Q: The target is a winged helix-turn-helix transcriptional regulator from Rhodobacterales: MPKHENDENIARALKSLCHPRRIIIMRLLSETKGSELAFRQLQLATGLKNNTLLHHLREMERGWLLTRQRKGPETYYKLSADSLLHSMDLIHEIMNARFHSSQAA
The starting design is an 83-residue minibinder: DDDDLAEQVIDLVEIFVQILSRYIRRISRDPRKAERAIRKLERNLREFSAKVEKIDDDDEDDIIKALAEVFAKIKDVIREVKQ

Modelled complex:
Amino acid sequence: MPKHENDENIARALKSLCHPRRIIIMRLLSETKGSELAFRQLQLATGLKNNTLLHHLREMERGWLLTRQRKGPETYYKLSADSLLHSMDLIHEIMNARFHSSQAA
Amino acid sequence: DDDDLAEQVIDLVEIFVQILSRYIRRISRDPRKAERAIRKLERNLREFSAKVEKIDDDDEDDIIKALAEVFAKIKDVIREVKQ
């Protein structure tokens, strides 16, 4: 039973990185001055329901694809070079863990 | 079809290159060094895109390996710029 979970973990990692809605969010941010948008602006631009948008933003924040900052009553989300560099390190750790396990075995 | 994994990973790396290219221009004190670094990022993206387009969509391990490789090359470019 444990071997099918490894296959699902890889598919999940790719879908996490390359989810179409997360790519749309990243492109919206990348095209905005300062690479930063408020939650309401993202909601209006994507047309996503509140809970769906929050889910993607939280998962992207956990994966270092973006950072969150509260500015008064509004919450802002930002792409930055530092966060993207950290997300590449995280992805490398995931791939190395799988690749080393394959090679070592 | 917007579910193509190859197209999605290419889009992801393209966004990374766009953001990191702006970063390089902001932090570099030498515009010629910055432009050389940006050309390296763009070459890495082109080579990655060509490689991924030849990989079978069912071969997720090979797509993941290609992604890790291009990320390593991108990180090397950033490291060189910061030296």
């Amino acid at each position: 039973m444990p071997k099918h979970e490894n296959d699902e973990n890889i598919a999940r990692a790719l879908k996490s990185l390359c989810h179409p809605r997360r790519i749309i969010i990243m492109r919206l941010l990348s095209e905005t001055k300062g690479s930063e948008l408020a939650f309401r602006q993202l909601q209006l631009a994507t047309g996503l329901k509140n809970n769906t948008l929050l889910h993607h933003l939280r998962e992207m924040e956990r994966g270092w694809l973006l950072t969150r900052q509260r500015k008064g009553p509004e919450t802002y989300y930002k792409l930055s070079a530092d966060s993207l560099l950290h997300s590449m390190d995280l992805i490398h750790e995931i791939m190395n863990a799988r690749f080393h396990s394959s090679q070592a075995a | 079809d917007d579910d193509d994994l190859a197209e999605q990973v290419i889009d992801l790396v393209e966004i990374f290159v766009q953001i990191l290219s702006r970063y390089i221009r902001r932090i570099s004190r030498d515009p010629r060094k910055a432009e050389r670094a940006i050309r390296k990022l763009e070459r890495n993206l082109r080579e990655f895109s060509a490689k991924v387009e030849k990989i079978d969509d069912d071969d997720e391990d090979d797509i993941i390996k290609a992604l890790a490789e291009v990320f390593a090359k991108i990180k090397d470019v950033i490291r060189e710029v910061k030296q």
How does it sit?

A: Every structure and binding change here comes from computation rather than measurement. Binder helices 1 and 3 lie against a mostly helical face of the target. On helix 1, Leu12, Ile15, Phe16, Ile19 and Leu20 meet a nonpolar stretch that includes target Leu17, Met26, Leu84 and Leu85. On helix 3, Ile64 and Phe71 meet target Leu14, Met88, Ile91 and Met95. Salt bridges reach target Arg27, Asp89 and Arg98. Each trial alters the best design so far, called the baseline.

Q: What does Glu60Tyr do to binding?

A: Predicted binding becomes stronger. Near the start of helix 3, the glutamate packs only against target Leu14, whereas tyrosine also covers Asp7, Ile10 and Ala11. A broad ring probably suits this largely nonpolar patch better than a carboxylate. Tyr60 joins the baseline.

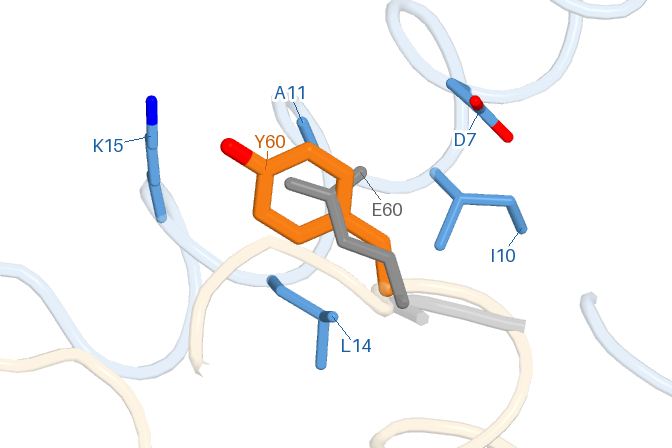
Glu60Tyr beside target Asp7, Ile10, Ala11 and Leu14, with the old side chain gray, the new one orange and target residues blue. Each close-up shows one of several predicted models, with close polar atoms joined by dashes; the text goes by what most predictions agree on, which may be fewer bonds.

Q: With Leu12Tyr/Ile15Gln/Arg22Lys, is the binder less sticky?

A: Yes, it is predicted to be less sticky. On helix 1, Tyr12 trades target Ile23 for Leu65, Gln15 adds a hydrogen bond to target Ser30, and Lys22 swaps one to target Ser35 for one to the Thr32 backbone. Polar groups at two greasy positions may be costly, but the effects are entangled. The baseline stays.

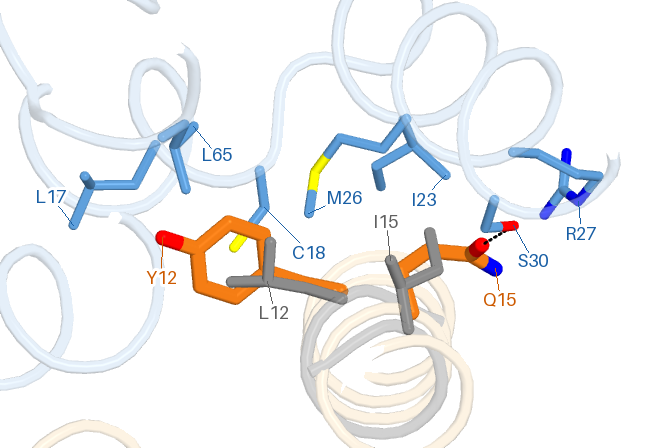
Leu12Tyr and Ile15Gln with target Ile23, Met26, Ser30 and Leu65.

Q: Should I prioritize Ile63Ser/Ala68Gly/Phe71Met?

A: No, predicted binding falls. Ser63 and Gly68 only graze target Leu14 and Met95, which their predecessors pack against, and Met71 keeps target Met88 but loses Ile91. Helix 3 gives up nonpolar surface, and glycine tends to destabilize helices, so any of the three could contribute.

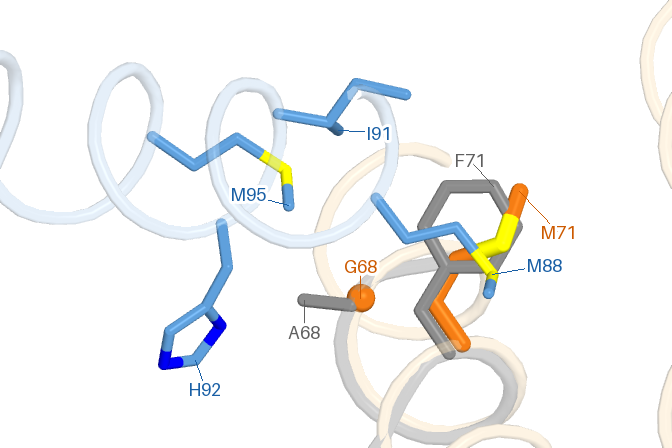
Phe71Met and Ala68Gly with target Met88, Ile91, His92 and Met95.

Q: What follows from Gln8Tyr/Ile15Val/Lys75Leu?

A: Modelled binding becomes much weaker. Tyr8 and Val15 keep their partners, but Leu75 leaves an uncharged side chain against target Asp89, where lysine forms a salt bridge. Binder Leu12, Phe16 and Tyr60 also lose some packing. The missing charge pair is a plausible cause, though it is not isolated.

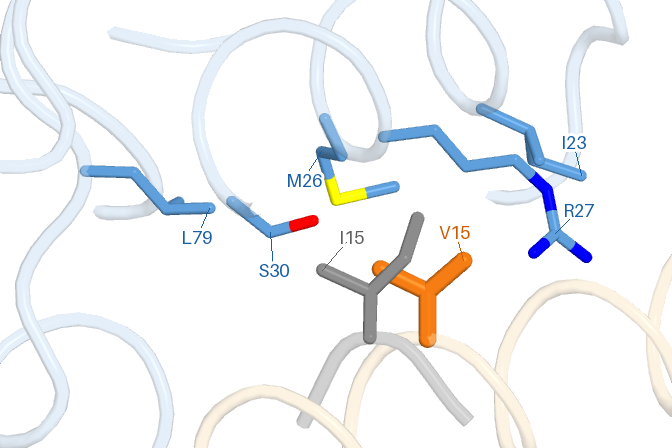
Ile15Val with target Ile23, Met26 and Arg27.

Q: Does Leu12Phe make the binder less sticky?

A: Yes, according to the prediction. Like tyrosine, phenylalanine keeps target Leu17, Cys18 and Met26, reaches Leu65 and loses Ile23. With no hydroxyl to blame, this suggests that a flat ring fits the pocket less well than branched leucine.

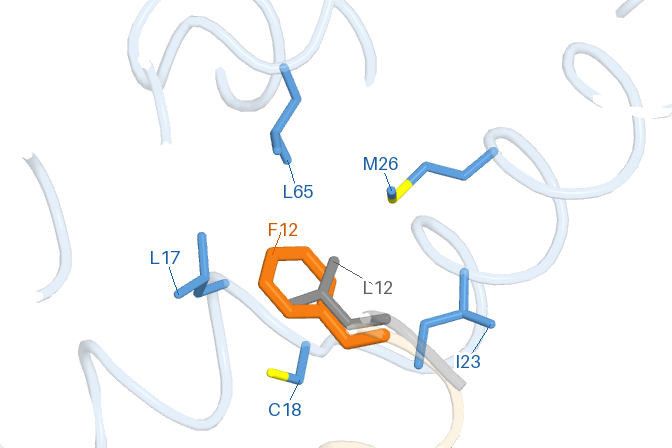
Leu12Phe among target Leu17, Cys18, Ile23, Met26 and Leu65.

Q: Is Tyr23Trp worth prioritizing?

A: No, binding is expected to fall. Either ring rests on target Ala81, so the larger one finds no new partner, while binder Leu20 loses contact with target Leu85. The extra bulk may disturb the neighboring packing on helix 1.

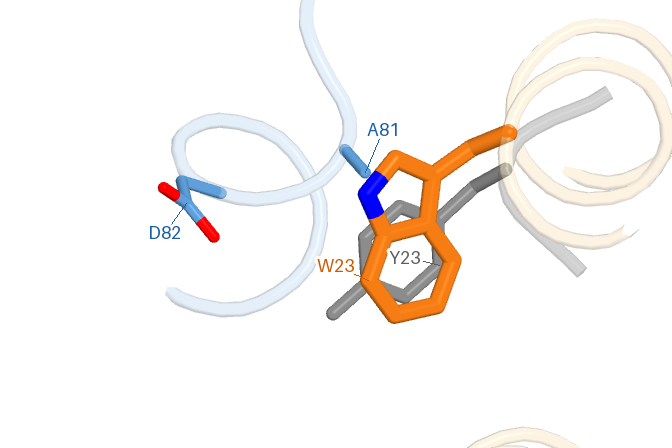
Tyr23Trp beside target Ala81 and Asp82.

Q: How does Asp61Arg affect binding?

A: Computed binding becomes stronger. The aspartate on helix 3 pairs with target Arg98, but also sits close to the negative Asp7. Arginine gives up the first pairing, forms a salt bridge with Asp7 and packs against target Ile10. Turning repulsion into attraction probably outweighs the losses, which include binder Ala68's contact with target Met95. Arg61 joins Tyr60 in the baseline.

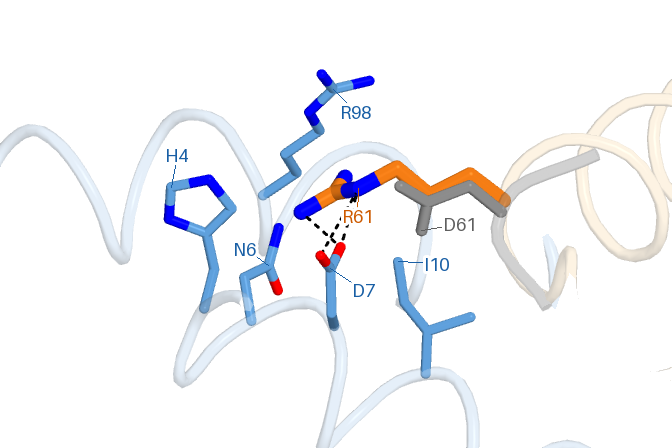
Asp61Arg with target Asp7, Ile10 and Arg98.

Q: Is the Ile64Leu variant less sticky?

A: No, it is predicted to be about equally sticky. Leucine keeps target Ile10, Leu14 and Met95 while losing Ile91 and Ile94. This part of helix 3 seems to tolerate either aliphatic shape, and the baseline retains isoleucine.

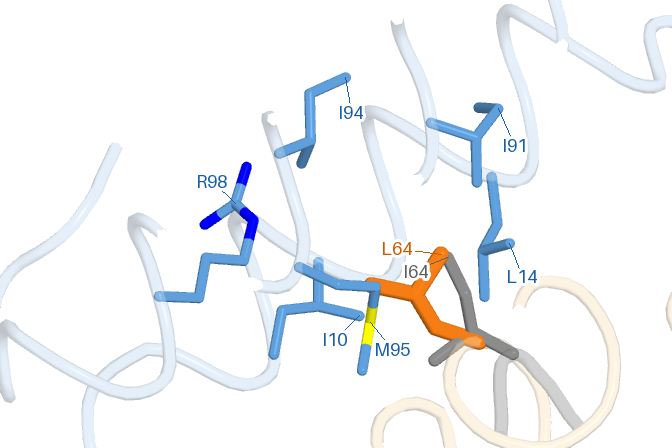
Ile64Leu among target Ile10, Leu14, Ile91, Ile94 and Met95.

Q: Should Leu12Ala/Arg61Ala/Ile78Arg be a priority?

A: No, predicted binding falls sharply. Ala12 nearly vacates the pocket around target Leu17 and Met26, and Ala61 forfeits the contacts with target Asp7 and Ile10. Arg78 still packs on target Leu85 and gains a salt bridge to Asp82. The two truncations probably dominate, but the arginine cannot be judged separately.

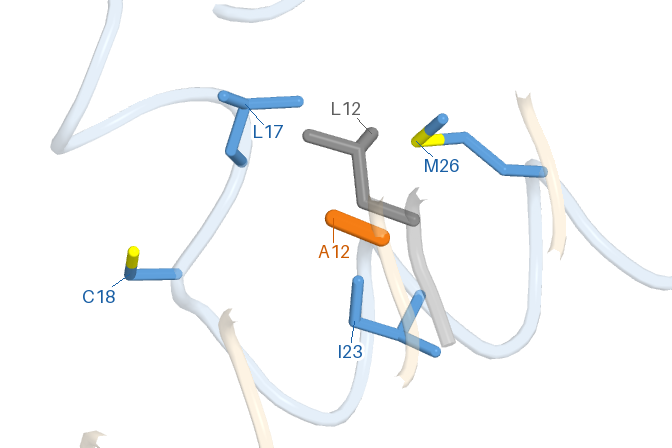
Leu12Ala with target Leu17, Cys18, Ile23 and Met26.

Q: What is the consequence of Leu20Lys?

A: Predicted binding becomes far weaker, and the variant cannot be placed reliably, so its contacts are unknown. In the baseline, this helix 1 leucine lies against target Ala81 and Leu85. Burying a charge on that nonpolar surface would likely be expensive.

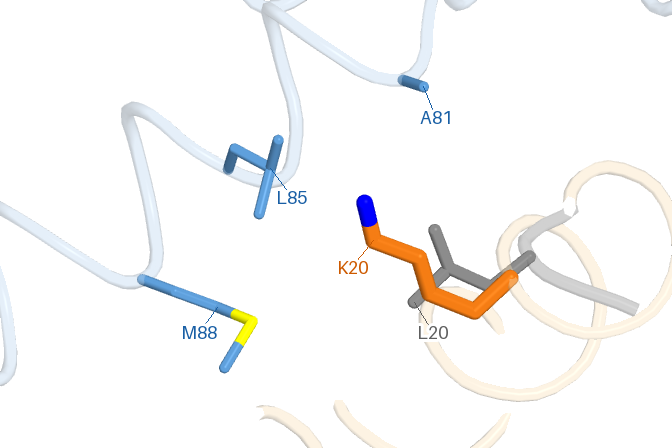
Leu20Lys near target Ala81, Leu85 and Met88.

Q: Does the binder lose stickiness with Val9Tyr?

A: Yes, a great deal in the model. Valine on helix 1 touches target Cys18, and tyrosine adds Leu14. The contacts do not explain the drop, though the ring may be too large for the space.

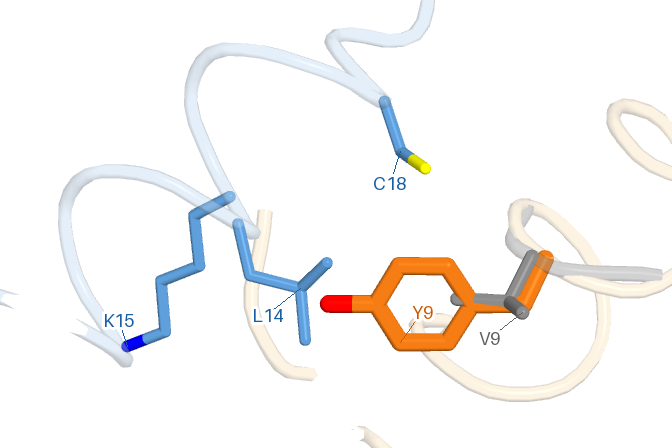
Val9Tyr beside target Leu14, Lys15 and Cys18.

Q: Should I put Arg22Lys/Ile74Leu/Lys82Arg high on my list?

A: Yes, predicted binding rises. Lys22 keeps the hydrogen bonds to target Ser35 and the Ser30 backbone, and adds the Thr32 backbone. Leu74 packs on target Met88 as isoleucine does. Binder Arg82 forms a salt bridge with target Asp82, where lysine has no steady partner, and binder Gln18 gains a hydrogen bond to target Ser30. The added polar contacts may explain the gain, but no single substitution can take credit. All three enter the baseline.

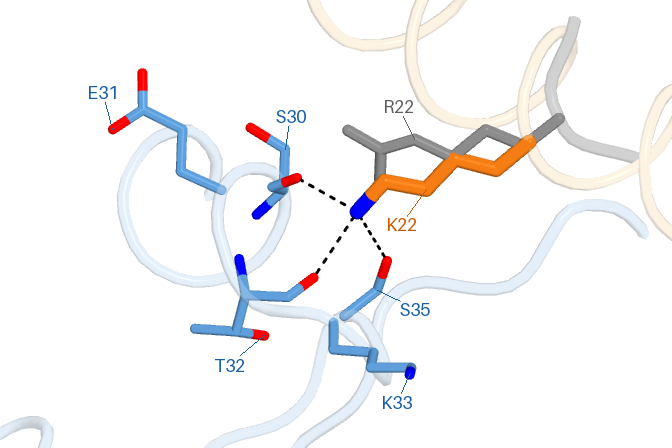
Arg22Lys with target Ser30, Thr32 and Ser35.

Q: What happens to binding with Asp11Leu/Ile15Lys/Phe71Ala?

A: It becomes far weaker in the prediction, with no trustworthy binding arrangement. The substitutions remove Asp11's salt bridge to target Arg27, put a positive charge where Ile15 meets target Met26 and Arg27, and delete the ring lying on target Met88 and Ile91. Any of these could hurt.

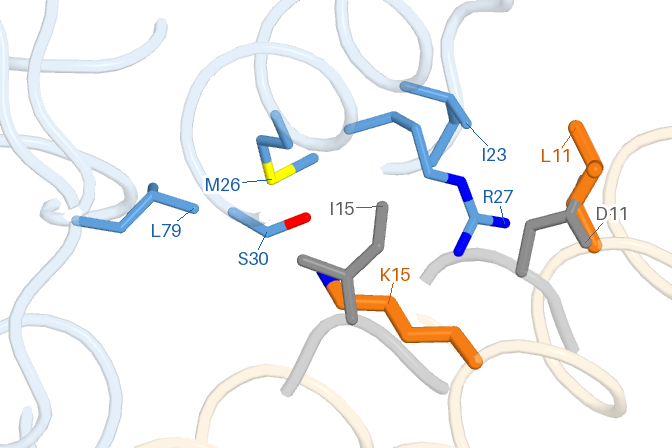
Ile15Lys and Asp11Leu, laid onto the baseline's pose, with target Ile23, Met26 and Arg27.

Q: Is Phe16Ile/Ile19Val/Ala50Glu less sticky?

A: Yes, it is predicted to be much less sticky. Ile16 loses target Leu65 and Val19 loses target Ser30, while position 50, on helix 2, has no steady target contact before or after. Binder Ile64, Ala68 and Leu74 shed contacts too, suggesting that smaller side chains on helix 1 loosen the wider interface.

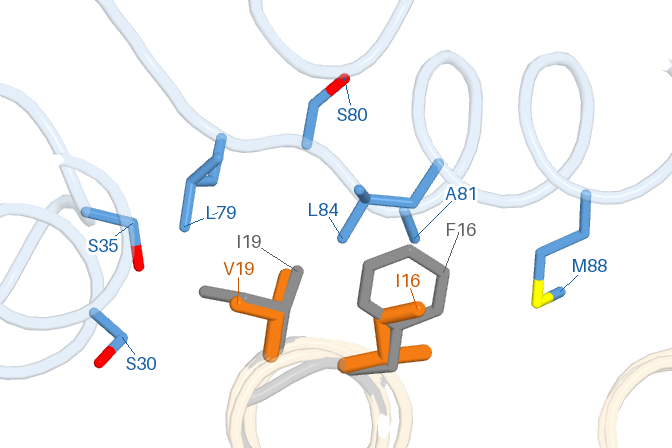
Ile19Val and Phe16Ile with target Ser30, Leu79, Leu84 and Met88.

Q: Should I prioritize Gln8Leu?

A: There is no particular reason to, as predicted binding hardly changes. Leucine keeps target Pro20 and loses Cys18. Extra hydrophobicity seems to buy nothing this early in helix 1, and Gln8 stays.

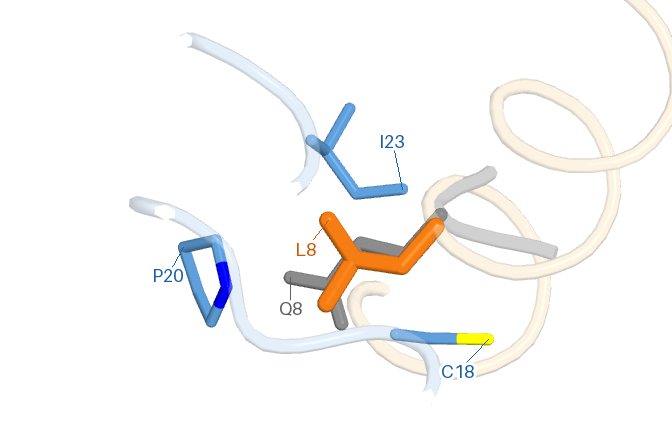
Gln8Leu beside target Cys18, Pro20 and Ile23.

Q: What effect does Gln18Arg have?

A: Essentially none on computed binding. Arginine keeps the hydrogen bond to target Ser30 and adds some packing against it. Either polar side chain apparently serves at this helix 1 position, so the baseline keeps Gln18.

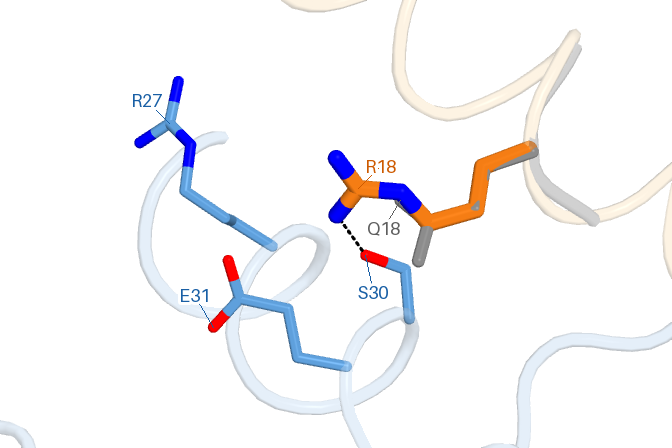
Gln18Arg near target Arg27, Ser30 and Glu31.

Q: Does Phe16Ile alone make the binder less sticky?

A: Yes, markedly so in the prediction. Phenylalanine spans target Leu65, Leu84 and Met88, but isoleucine reaches only Leu84, and binder Ala68 loses target Ile91. The pocket appears to need the ring's reach. This substitution could by itself account for the drop with Phe16Ile/Ile19Val/Ala50Glu.

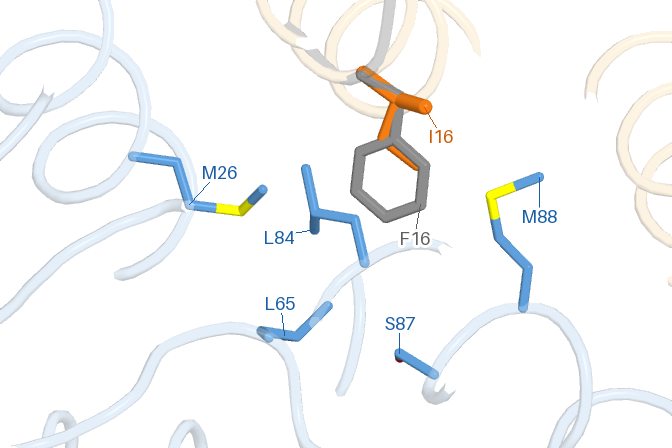
Phe16Ile among target Leu65, Leu84 and Met88.

Q: Does Asp11Glu deserve priority?

A: Not especially, since binding is expected to stay about the same. Glutamate preserves the salt bridge to target Arg27 and adds packing against it and Ile23. The charge probably matters more than the length, and Asp11 stays.

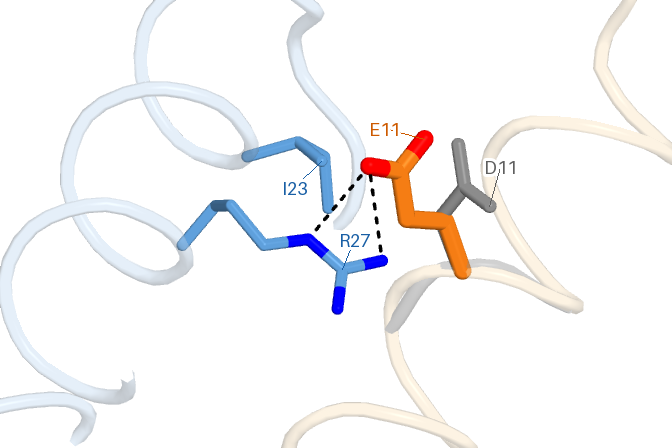
Asp11Glu with target Ile23 and Arg27.

Q: Which design is best overall?

A: The one carrying Arg22Lys/Glu60Tyr/Asp61Arg/Ile74Leu/Lys82Arg. It is predicted to bind far better than the starting design, with a confidently modelled interface.
Its sequence is: DDDDLAEQVIDLVEIFVQILSKYIRRISRDPRKAERAIRKLERNLREFSAKVEKIDDDDYRDIIKALAEVFAKLKDVIREVRQ

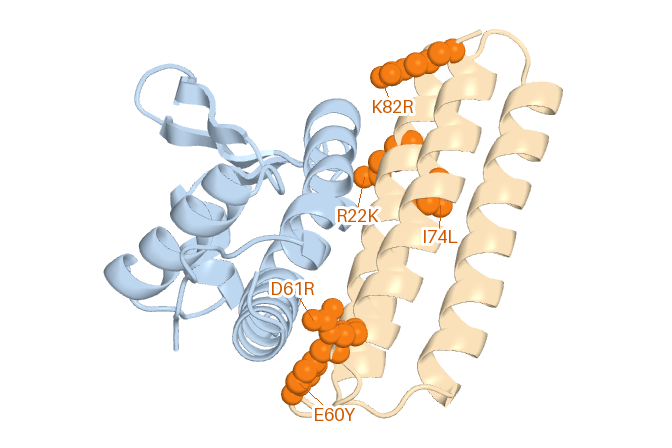
The final complex, with the target pale blue, the binder pale orange and side chains that differ from the start as orange spheres.

Q: What does this target want from a binder?

A: The predictions favor a closely fitted nonpolar core. On binder helix 1, that means leucine at 12, the phenylalanine ring at 16 and leucine at 20, supported by Ile15 and Ile19. On helix 3, it means isoleucine or leucine at 64 and probably Phe71, which changes only alongside other positions.

Around that core, they favor tyrosine at binder position 60 over target Ile10 and Ala11, and arginine at 61 facing target Asp7. The best design also offers acids at 11 and 14 to target Arg27, Lys22 to the backbone around target Ser30, and Lys75 and Arg82 to target Asp89 and Asp82, although their separate contributions are unresolved. Binder positions 8 and 18 show some latitude.

The predictions argue against rings at 9 or 12, tryptophan at 23, lysine at 20, isoleucine at 16 and trimming several core side chains together. Extra contacts alone do not ensure better predicted binding, so size, shape and charge need to match the local surface.